Changing a minibinder against a DUF4468 domain-containing protein

The starting design is a three-helix, 69-residue minibinder that lies across strands and the C-terminal region of a DUF4468 domain-containing protein from Bacteroidales.

Target sequence: MKRFILIALLVLAWGTAETYAQKVTVKMQETQARLLDVTSNAYVHPLTVELIVDKTKGRIKDEWPLTKDQAETEMKGDIVNIRSYAVYMSSQKHNADVIVAATFNIKTNDEGTGYIVTVVGYPATFANWKTAEASDYEWIRMEKTLTTADREKISAIVK

Starting design: GLSAAEMQELMQSILLEALEEDEEITVETAERIGQELYNQVPDDDIEEAFFVYQLYLELLDIIEEEENQ

A model of the two together, with the target as the first chain:
């Protein structure tokens, strides 16, 4: 559960997906961010959030078509923006705040006129917002899953 | 479900199969592998799914390191 707090912070940074949908919305979100910074001498502790995965929904797999204009102009050909869009769309479809443990596949459609983004992951909701505590940082400093030896084996395969 | 060791071995075997077929190992390969590993995880086993996700992220990290040389 605590491991997903870091993922939730990254997803919140990607909130530009809403901004992307409308240019007027982009300007409003920038203004709201500056309003939060209006107290220039204030220090804000990082926030953490718990991610609650609804096991009854299971793992989802969604496909989202993108036109060439959406991907290349509106999302600036940036894979980060495309992934954020797909997460937003799947979150709305599944009545969730975010899709966690998300993997993506982006491919050109059969006609060569656009792209298809596939998202596989787990719908989750945000709960229990709080100011980060020192113990939260110990959880965030996770050690690698692979040993050094296993990582070297995989690196040799990849090269 | 697979054990952690079995999941790592599966990831390595898929990578080796890709090399045998002359497939270039890219970010797209890692994405495909992540989704294939999820096929071994029951839909409601969140802990095993997150282990798979961490393997996928580490594979991406290795691939990006090789691309930035």
């Amino acid at each position: 559960m605590k491991r997903f707090i870091l993922i939730a912070l990254l997803v919140l940074a990607w909130g530009t997906a809403e901004t992307y949908a409308q240019k007027v919305t982009v300007k409003m979100q920038e203004t709201q961010a500056r309003l939060l910074d209006v107290t220039s001498n204030a220090y804000v502790h990082p926030l953490t959030v718990e991610l609650i995965v609804d096991k009854t929904k299971g793992r989802i797999k969604d496909e989202w078509p993108l036109t060439k204009d959406q991907a290349e102009t509106e999302m600036k050909g940036d894979i980060v923006n495309i992934r954020s869009y797909a997460v937003y769309m799947s979150s709305q479809k599944h009545n969730a705040d975010v899709i966690v443990a998300a993997t993506f596949n982006i491919k050109t459609n059969d006609e060569g006129t656009g792209y298809i983004v596939t998202v596989v992951g787990y719908p989750a909701t945000f709960a229990n917002w709080k100011t980060a505590e020192a113990s939260d940082y110990e959880w965030i400093r996770m050690e690698k899953t692979l040993t050094t030896a296993d990582r070297e084996k995989i690196s040799a395969i990849v090269k | 479900g697979l054990s952690a060791a079995e999941m790592q071995e599966l990831m390595q075997s898929i990578l080796l199969e890709a090399l045998e077929e002359d497939e270039e190992i890219t970010v797209e390969t890692a994405e495909r592998i992540g989704q294939e590993l999820y096929n071994q995880v029951p839909d409601d086993d969140i802990e095993e799914a997150f282990f798979v996700y961490q393997l996928y992220l580490e594979l991406l990290d290795i691939i990006e390191e090789e691309e930035n040389q």

Binder helices 1 and 3 meet the target's loop and helix from Lys144 to Lys159. Helix 2, the following loop and early helix 3 cover target Arg59, Val100 to Phe104, Val120 and Tyr122. Every structure and binding outcome here is computed, not measured.

Each design modifies the reference, the best design so far, initially the starting one. Changed residues always belong to the binder.

1. Problem: Ile25Phe, Glu31Arg, Phe50Glu and Leu55Gln replace residues touching target Val158, Arg83, Ala101 and Leu146, respectively. How would you describe their predicted impact on binding? Solution: Strongly negative, most likely, so the reference stays. No reliable pose emerges. Arg31 may repel its position's former salt-bridge partner, target Arg83, and Glu50 may put charge on a nonpolar patch.

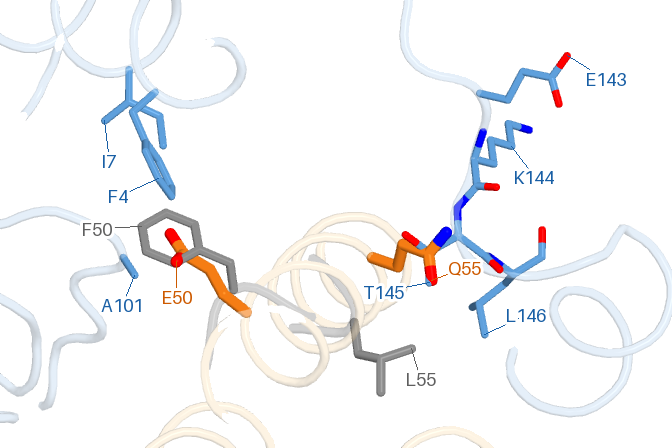
Leu55Gln and Phe50Glu are overlaid on the reference pose, old side chains gray and new orange, near target Ala101, Thr145 and Leu146 in blue. Here and below, any dashes link polar atoms that lie close in one sampled model; the text follows the consensus of the predictions, so the two can differ.

2. Problem: Gln12Phe, Tyr38Glu, Asp45Ile and Asp61Glu alter packing on target Ile154, packing on Arg59 and Val120, a faint Tyr122 contact and an Arg151 salt bridge. Is this design predicted to hold on as well as before? Solution: No, far less well. Its placement is uncertain; exchanging the Tyr38 ring for a charge may contribute.

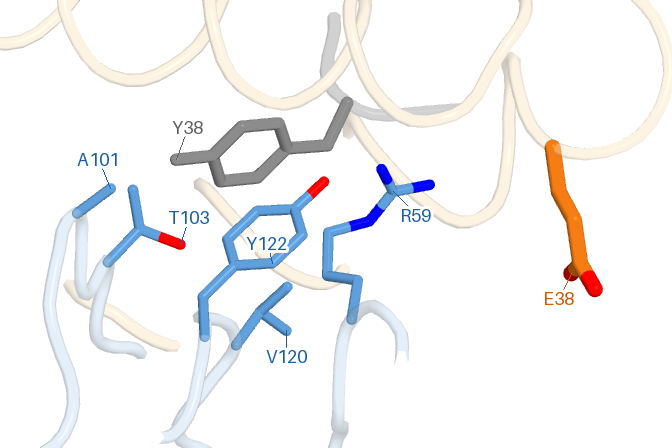
Tyr38Glu is overlaid near target Arg59, Thr103 and Val120.

3. Problem: Asp44Tyr and Asp45Ile replace loop residues grazing target Lys55 and Tyr122, while Phe50Tyr alters a ring against Val100 and Ala101. Is the predicted binder stronger or weaker than the reference? Solution: Much weaker. With no dependable pose, possible causes include the lost loop aspartates and a hydroxyl facing nonpolar surface.

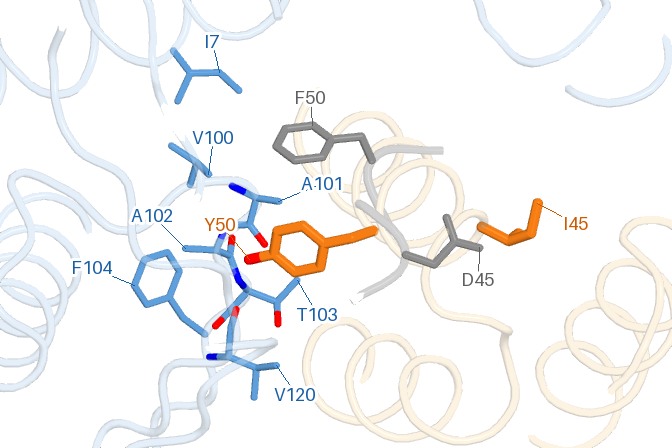
Phe50Tyr and Asp45Ile are overlaid with target Val100, Ala101 and Val120.

4. Problem: Gln12Ile and Phe51Asp replace residues resting on target Ile154 and Thr145. What is their expected impact? Solution: Negligible, most likely, and neither is kept. Ile12 touches target Lys153 and Ile154, Asp51 has no lasting partner, and binder Ile62 leaves target Val158. Gains and losses may cancel.

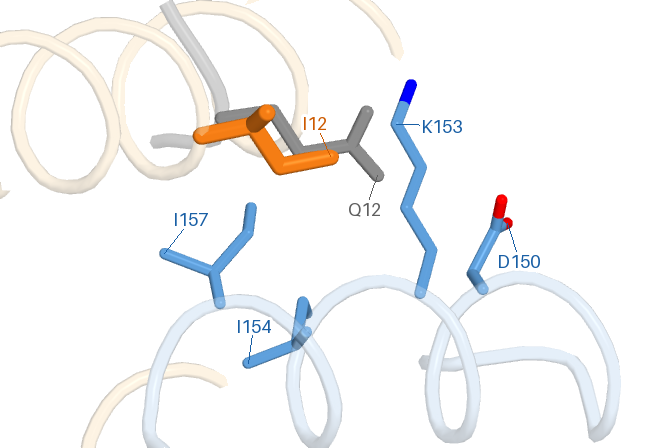
Gln12Ile appears with target Lys153 and Ile154.

5. Problem: Leu19Lys and Tyr53Ser alter packing on target Ile157 and Ala101, and Asp43Pro replaces a loop residue salt-bridged and hydrogen-bonded to target Arg59. Does the modelled design hold on as well? Solution: Yes, and even better; it becomes the reference. Lys19 and Ser53 keep their packing and add hydrogen bonds to the target backbone at Lys159 and Ala102. Binder Glu31 trades its salt bridge with target Arg83 for a bond to the Ile106 backbone. These bonds may outweigh the Arg59 contacts that Pro43 gives up.

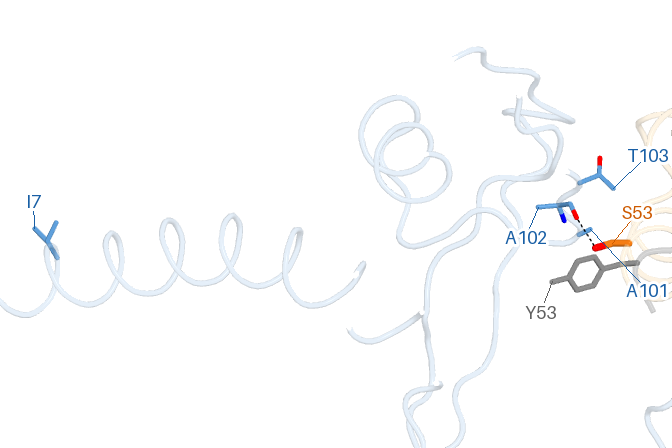
Tyr53Ser appears with target Ala101, Ala102 and Thr103.

6. Problem: Phe50Leu alters packing on target Val100 and Ala101, and Glu58Tyr replaces a residue hydrogen-bonded to the target backbone at Thr145 and Leu146. Is the predicted binder stronger or weaker? Solution: Weaker. Leu50 retains only Ala101, and Tyr58 finds no stable contact. Tyrosine probably cannot replace a carboxylate that accepts bonds from this loop.

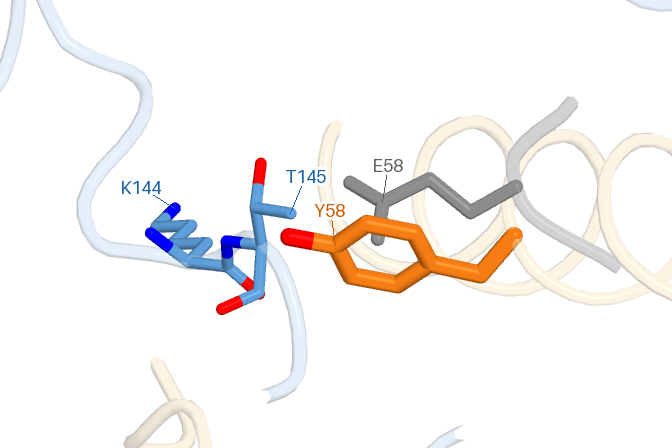
Glu58Tyr appears near target Lys144 and Thr145, with the old binder overlaid on the new pose.

7. Problem: Leu15Ser, Tyr38Leu and Ala49Leu alter a light touch on target Ile154 and Ile157, broad packing around Arg59 and Val120, and packing on Tyr122. What is their predicted impact? Solution: Strongly negative, most likely. The complex is unresolved, but Leu49 may crowd target Tyr122 where alanine fits.

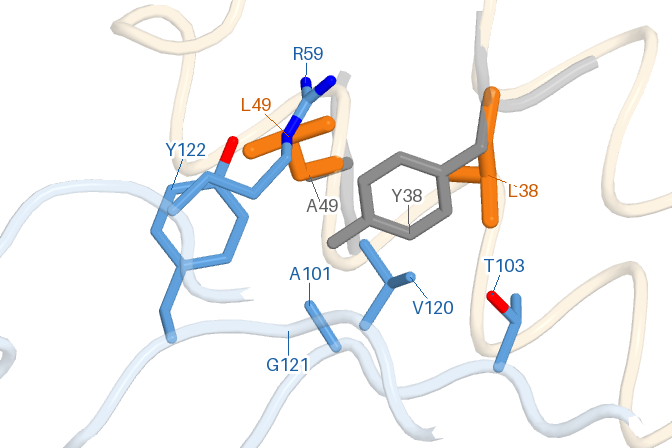
Tyr38Leu and Ala49Leu are overlaid near target Arg59, Val120 and Tyr122.

8. Problem: Tyr38Gln, Pro43Tyr and Asp45Tyr change residues that pack against, bond to and graze target Tyr122, respectively; Tyr56Glu replaces a ring on target Thr103 and Phe104. Is the design expected to hold on as well? Solution: No, far less well. No trustworthy pose results. Glutamate may be a poor substitute for aromatic packing along the strand.

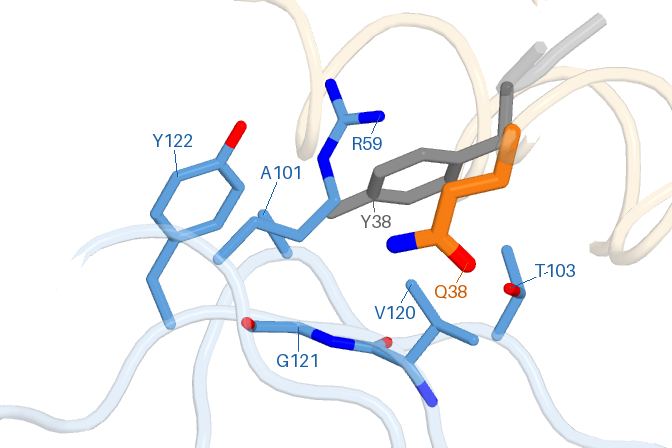
Tyr38Gln is overlaid near target Arg59, Ala101 and Tyr122.

9. Problem: Leu16Glu alters packing on target Ile157, and Glu66Ala shortens a residue bonded to target Ser155 and touching Val158 and Lys159. Is the predicted binder stronger or weaker? Solution: Neither; it is about equivalent, and the reference stays. Glu16 still meets Ile157, while Ala66 only brushes Val158. The Ser155 bond seems dispensable, or is offset by contacts gained with target Asp150 and Arg83.

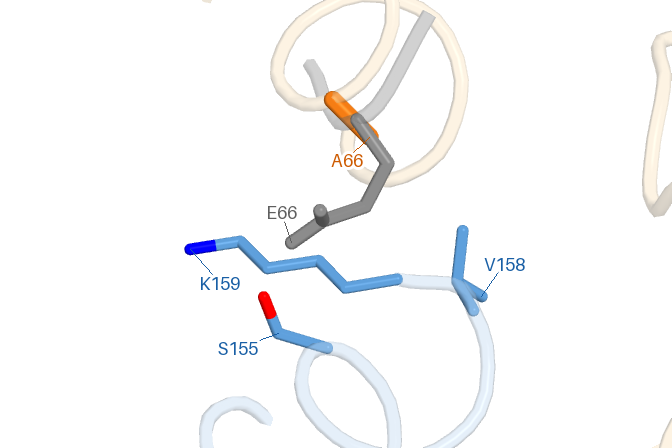
Glu66Ala appears with target Ser155, Val158 and Lys159.

10. Problem: Pro43Trp and Ala49Val change partners of target Tyr122, while Ser53Ile and Tyr56Ser replace residues bonded to the target backbone at Ala102 and Phe104. What is their expected impact? Solution: Strongly negative, most likely. The binder cannot be placed reliably; crowding and lost strand bonds are plausible causes.

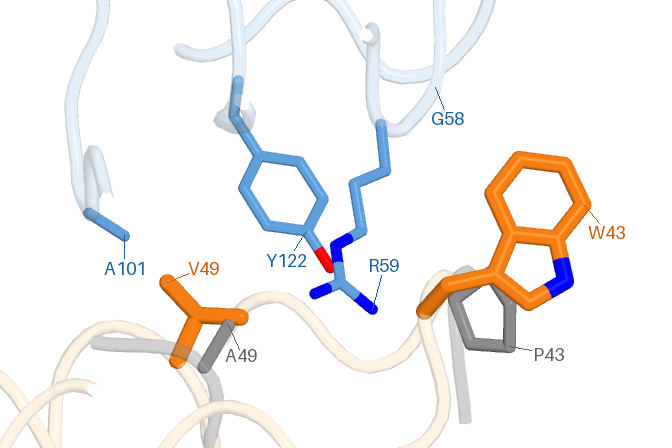
Pro43Trp and Ala49Val appear with target Arg59, Ala101 and Tyr122.

11. Problem: Tyr38Trp enlarges a ring touching target Arg59, Thr103, Val120 and Tyr122 and bonded to the Ala101 backbone. Glu65Asp shortens a salt-bridge partner of target Arg151. Does the modelled design hold on as well? Solution: No, less well. Asp65 keeps its bridge, but Trp38 retains only packing on Arg59 and Val120, suggesting that the bulkier ring fits poorly.

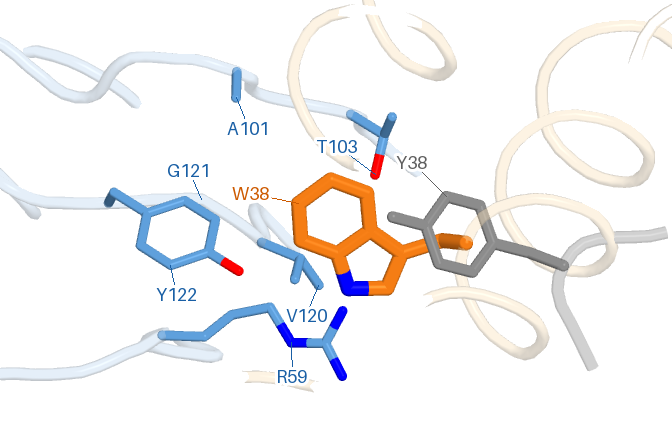
Tyr38Trp appears with target Arg59, Ala101 and Val120.

12. Problem: Ile25Val, Tyr56Asp, Leu59Val and Ile62Lys come together. Tyr56 lies on target Thr103 and Phe104; the others meet the target helix around Val158, Leu59 only lightly. Is the predicted binder stronger or weaker? Solution: Much weaker. No clear arrangement emerges, perhaps because charges replace the packing side chains at 56 and 62.

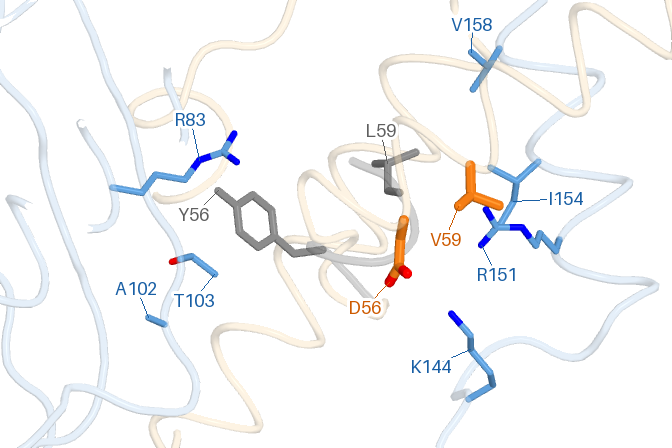
Tyr56Asp and Leu59Val are overlaid near target Thr103, Ile154 and Val158.

13. Problem: Val41Asp, Ser53Phe, Tyr56Thr and Glu58Tyr replace residues hydrogen-bonded to target Arg59, Ala102, Phe104 and the Thr145 loop. What is their predicted impact? Solution: Strongly negative, most likely. The pose is uncertain, though several side-chain bonds to the target backbone may disappear together.

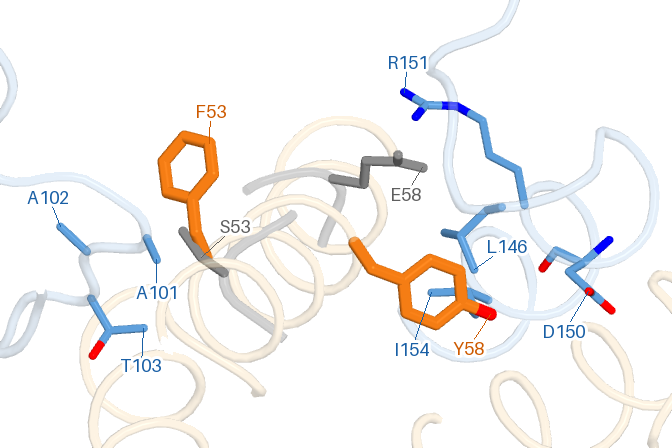
Glu58Tyr and Ser53Phe are overlaid near target Ala102, Leu146 and Arg151.

14. Problem: Phe50Val shrinks a residue on target Val100 and Ala101, and Leu60Ile changes one grazing target Arg83. Is the design expected to hold on as well? Solution: Yes, and even better; both changes enter the reference. Val50 touches only Ala101, Ile60 remains marginal, and binder Gln54 gains a bond to target Thr145. These contacts do not clearly explain the improvement.

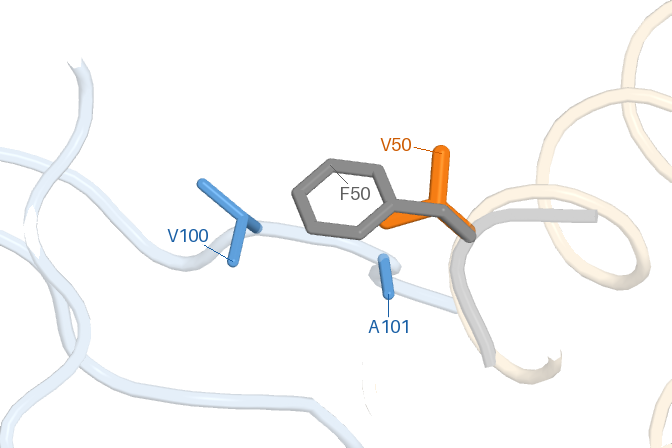
Phe50Val appears with target Val100 and Ala101.

15. Problem: Ala4Trp, Met7Leu and Gln35Met change residues now lacking steady partners, while Val50Phe restores the ring beside target Ala101. Is the predicted binder stronger or weaker? Solution: Stronger, and it becomes the reference. Trp4 covers target Lys144 to Leu146, and Met35 lies on target Thr103, Phe104, Thr118 and Val120. Phe50 regains target Val100, while Leu7 stays uninvolved. Added nonpolar packing probably helps, though no single change can be credited.

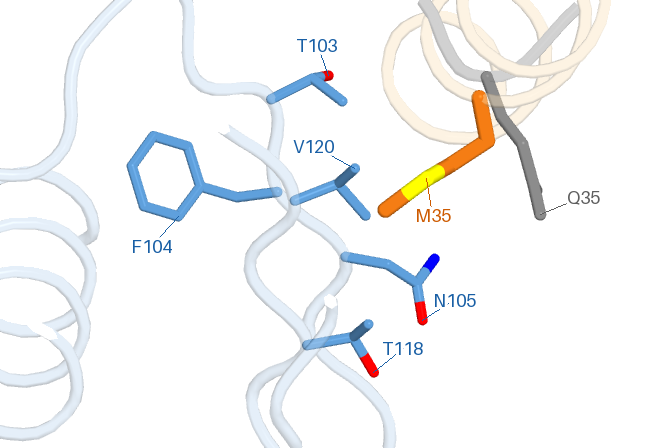
Gln35Met appears with target Thr103, Phe104, Thr118 and Val120.

16. Problem: Tyr38Met replaces the ring spanning target Arg59, Ala101, Thr103, Val120 and Tyr122, and Glu64Gln changes a residue brushing target Ile79. What is their expected impact? Solution: Positive, most likely, and both are kept. Met38 contacts only Arg59, and Gln64 remains peripheral. Binder Pro43 now rests on target Arg59, and binder Tyr56 regains its bond to the target Phe104 backbone. Flexible methionine may let neighbours settle, but the contacts leave the cause unclear.

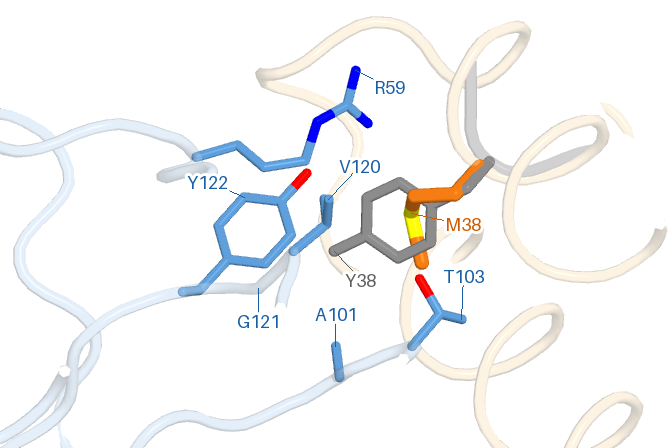
Tyr38Met appears with target Arg59, Thr103 and Val120.

Design 16 is the best overall, predicted to bind far better than the start. It carries Ala4Trp, Met7Leu, Leu19Lys, Gln35Met, Tyr38Met, Asp43Pro, Tyr53Ser, Leu60Ile and Glu64Gln.

Final design: GLSWAELQELMQSILLEAKEEDEEITVETAERIGMELMNQVPPDDIEEAFFVSQLYLELIDIIQEEENQ

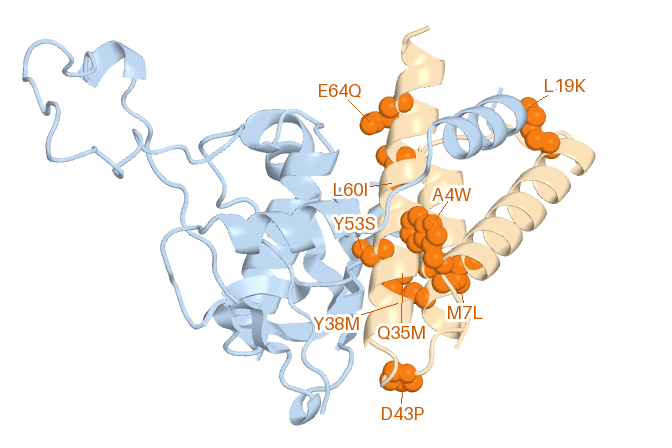
The final complex shows the target in pale blue and the binder in pale orange, with side chains that differ from the start as orange spheres.

The predictions favor nonpolar coverage of both target regions: binder Trp4 on the target's Lys144 loop, Met11, Ile25, Ile62 and Ile63 on its terminal helix, and Met35, Ile46 and a small Ala49 on its strands. They also favor side chains that bond to the target backbone, namely binder Lys19, Glu31, Ser53, Tyr56 and Glu58, with acids at 61 and 65 facing target Arg151. Methionine or tyrosine suits binder position 38, and phenylalanine or valine suits 50.

Because changes always come in groups, the cautions are tentative. The predictions favor avoiding tryptophan at 38, bulk at 45 or 49, polar groups at 50, loss of Tyr56 or Glu58, and positive charge at 31 or 62.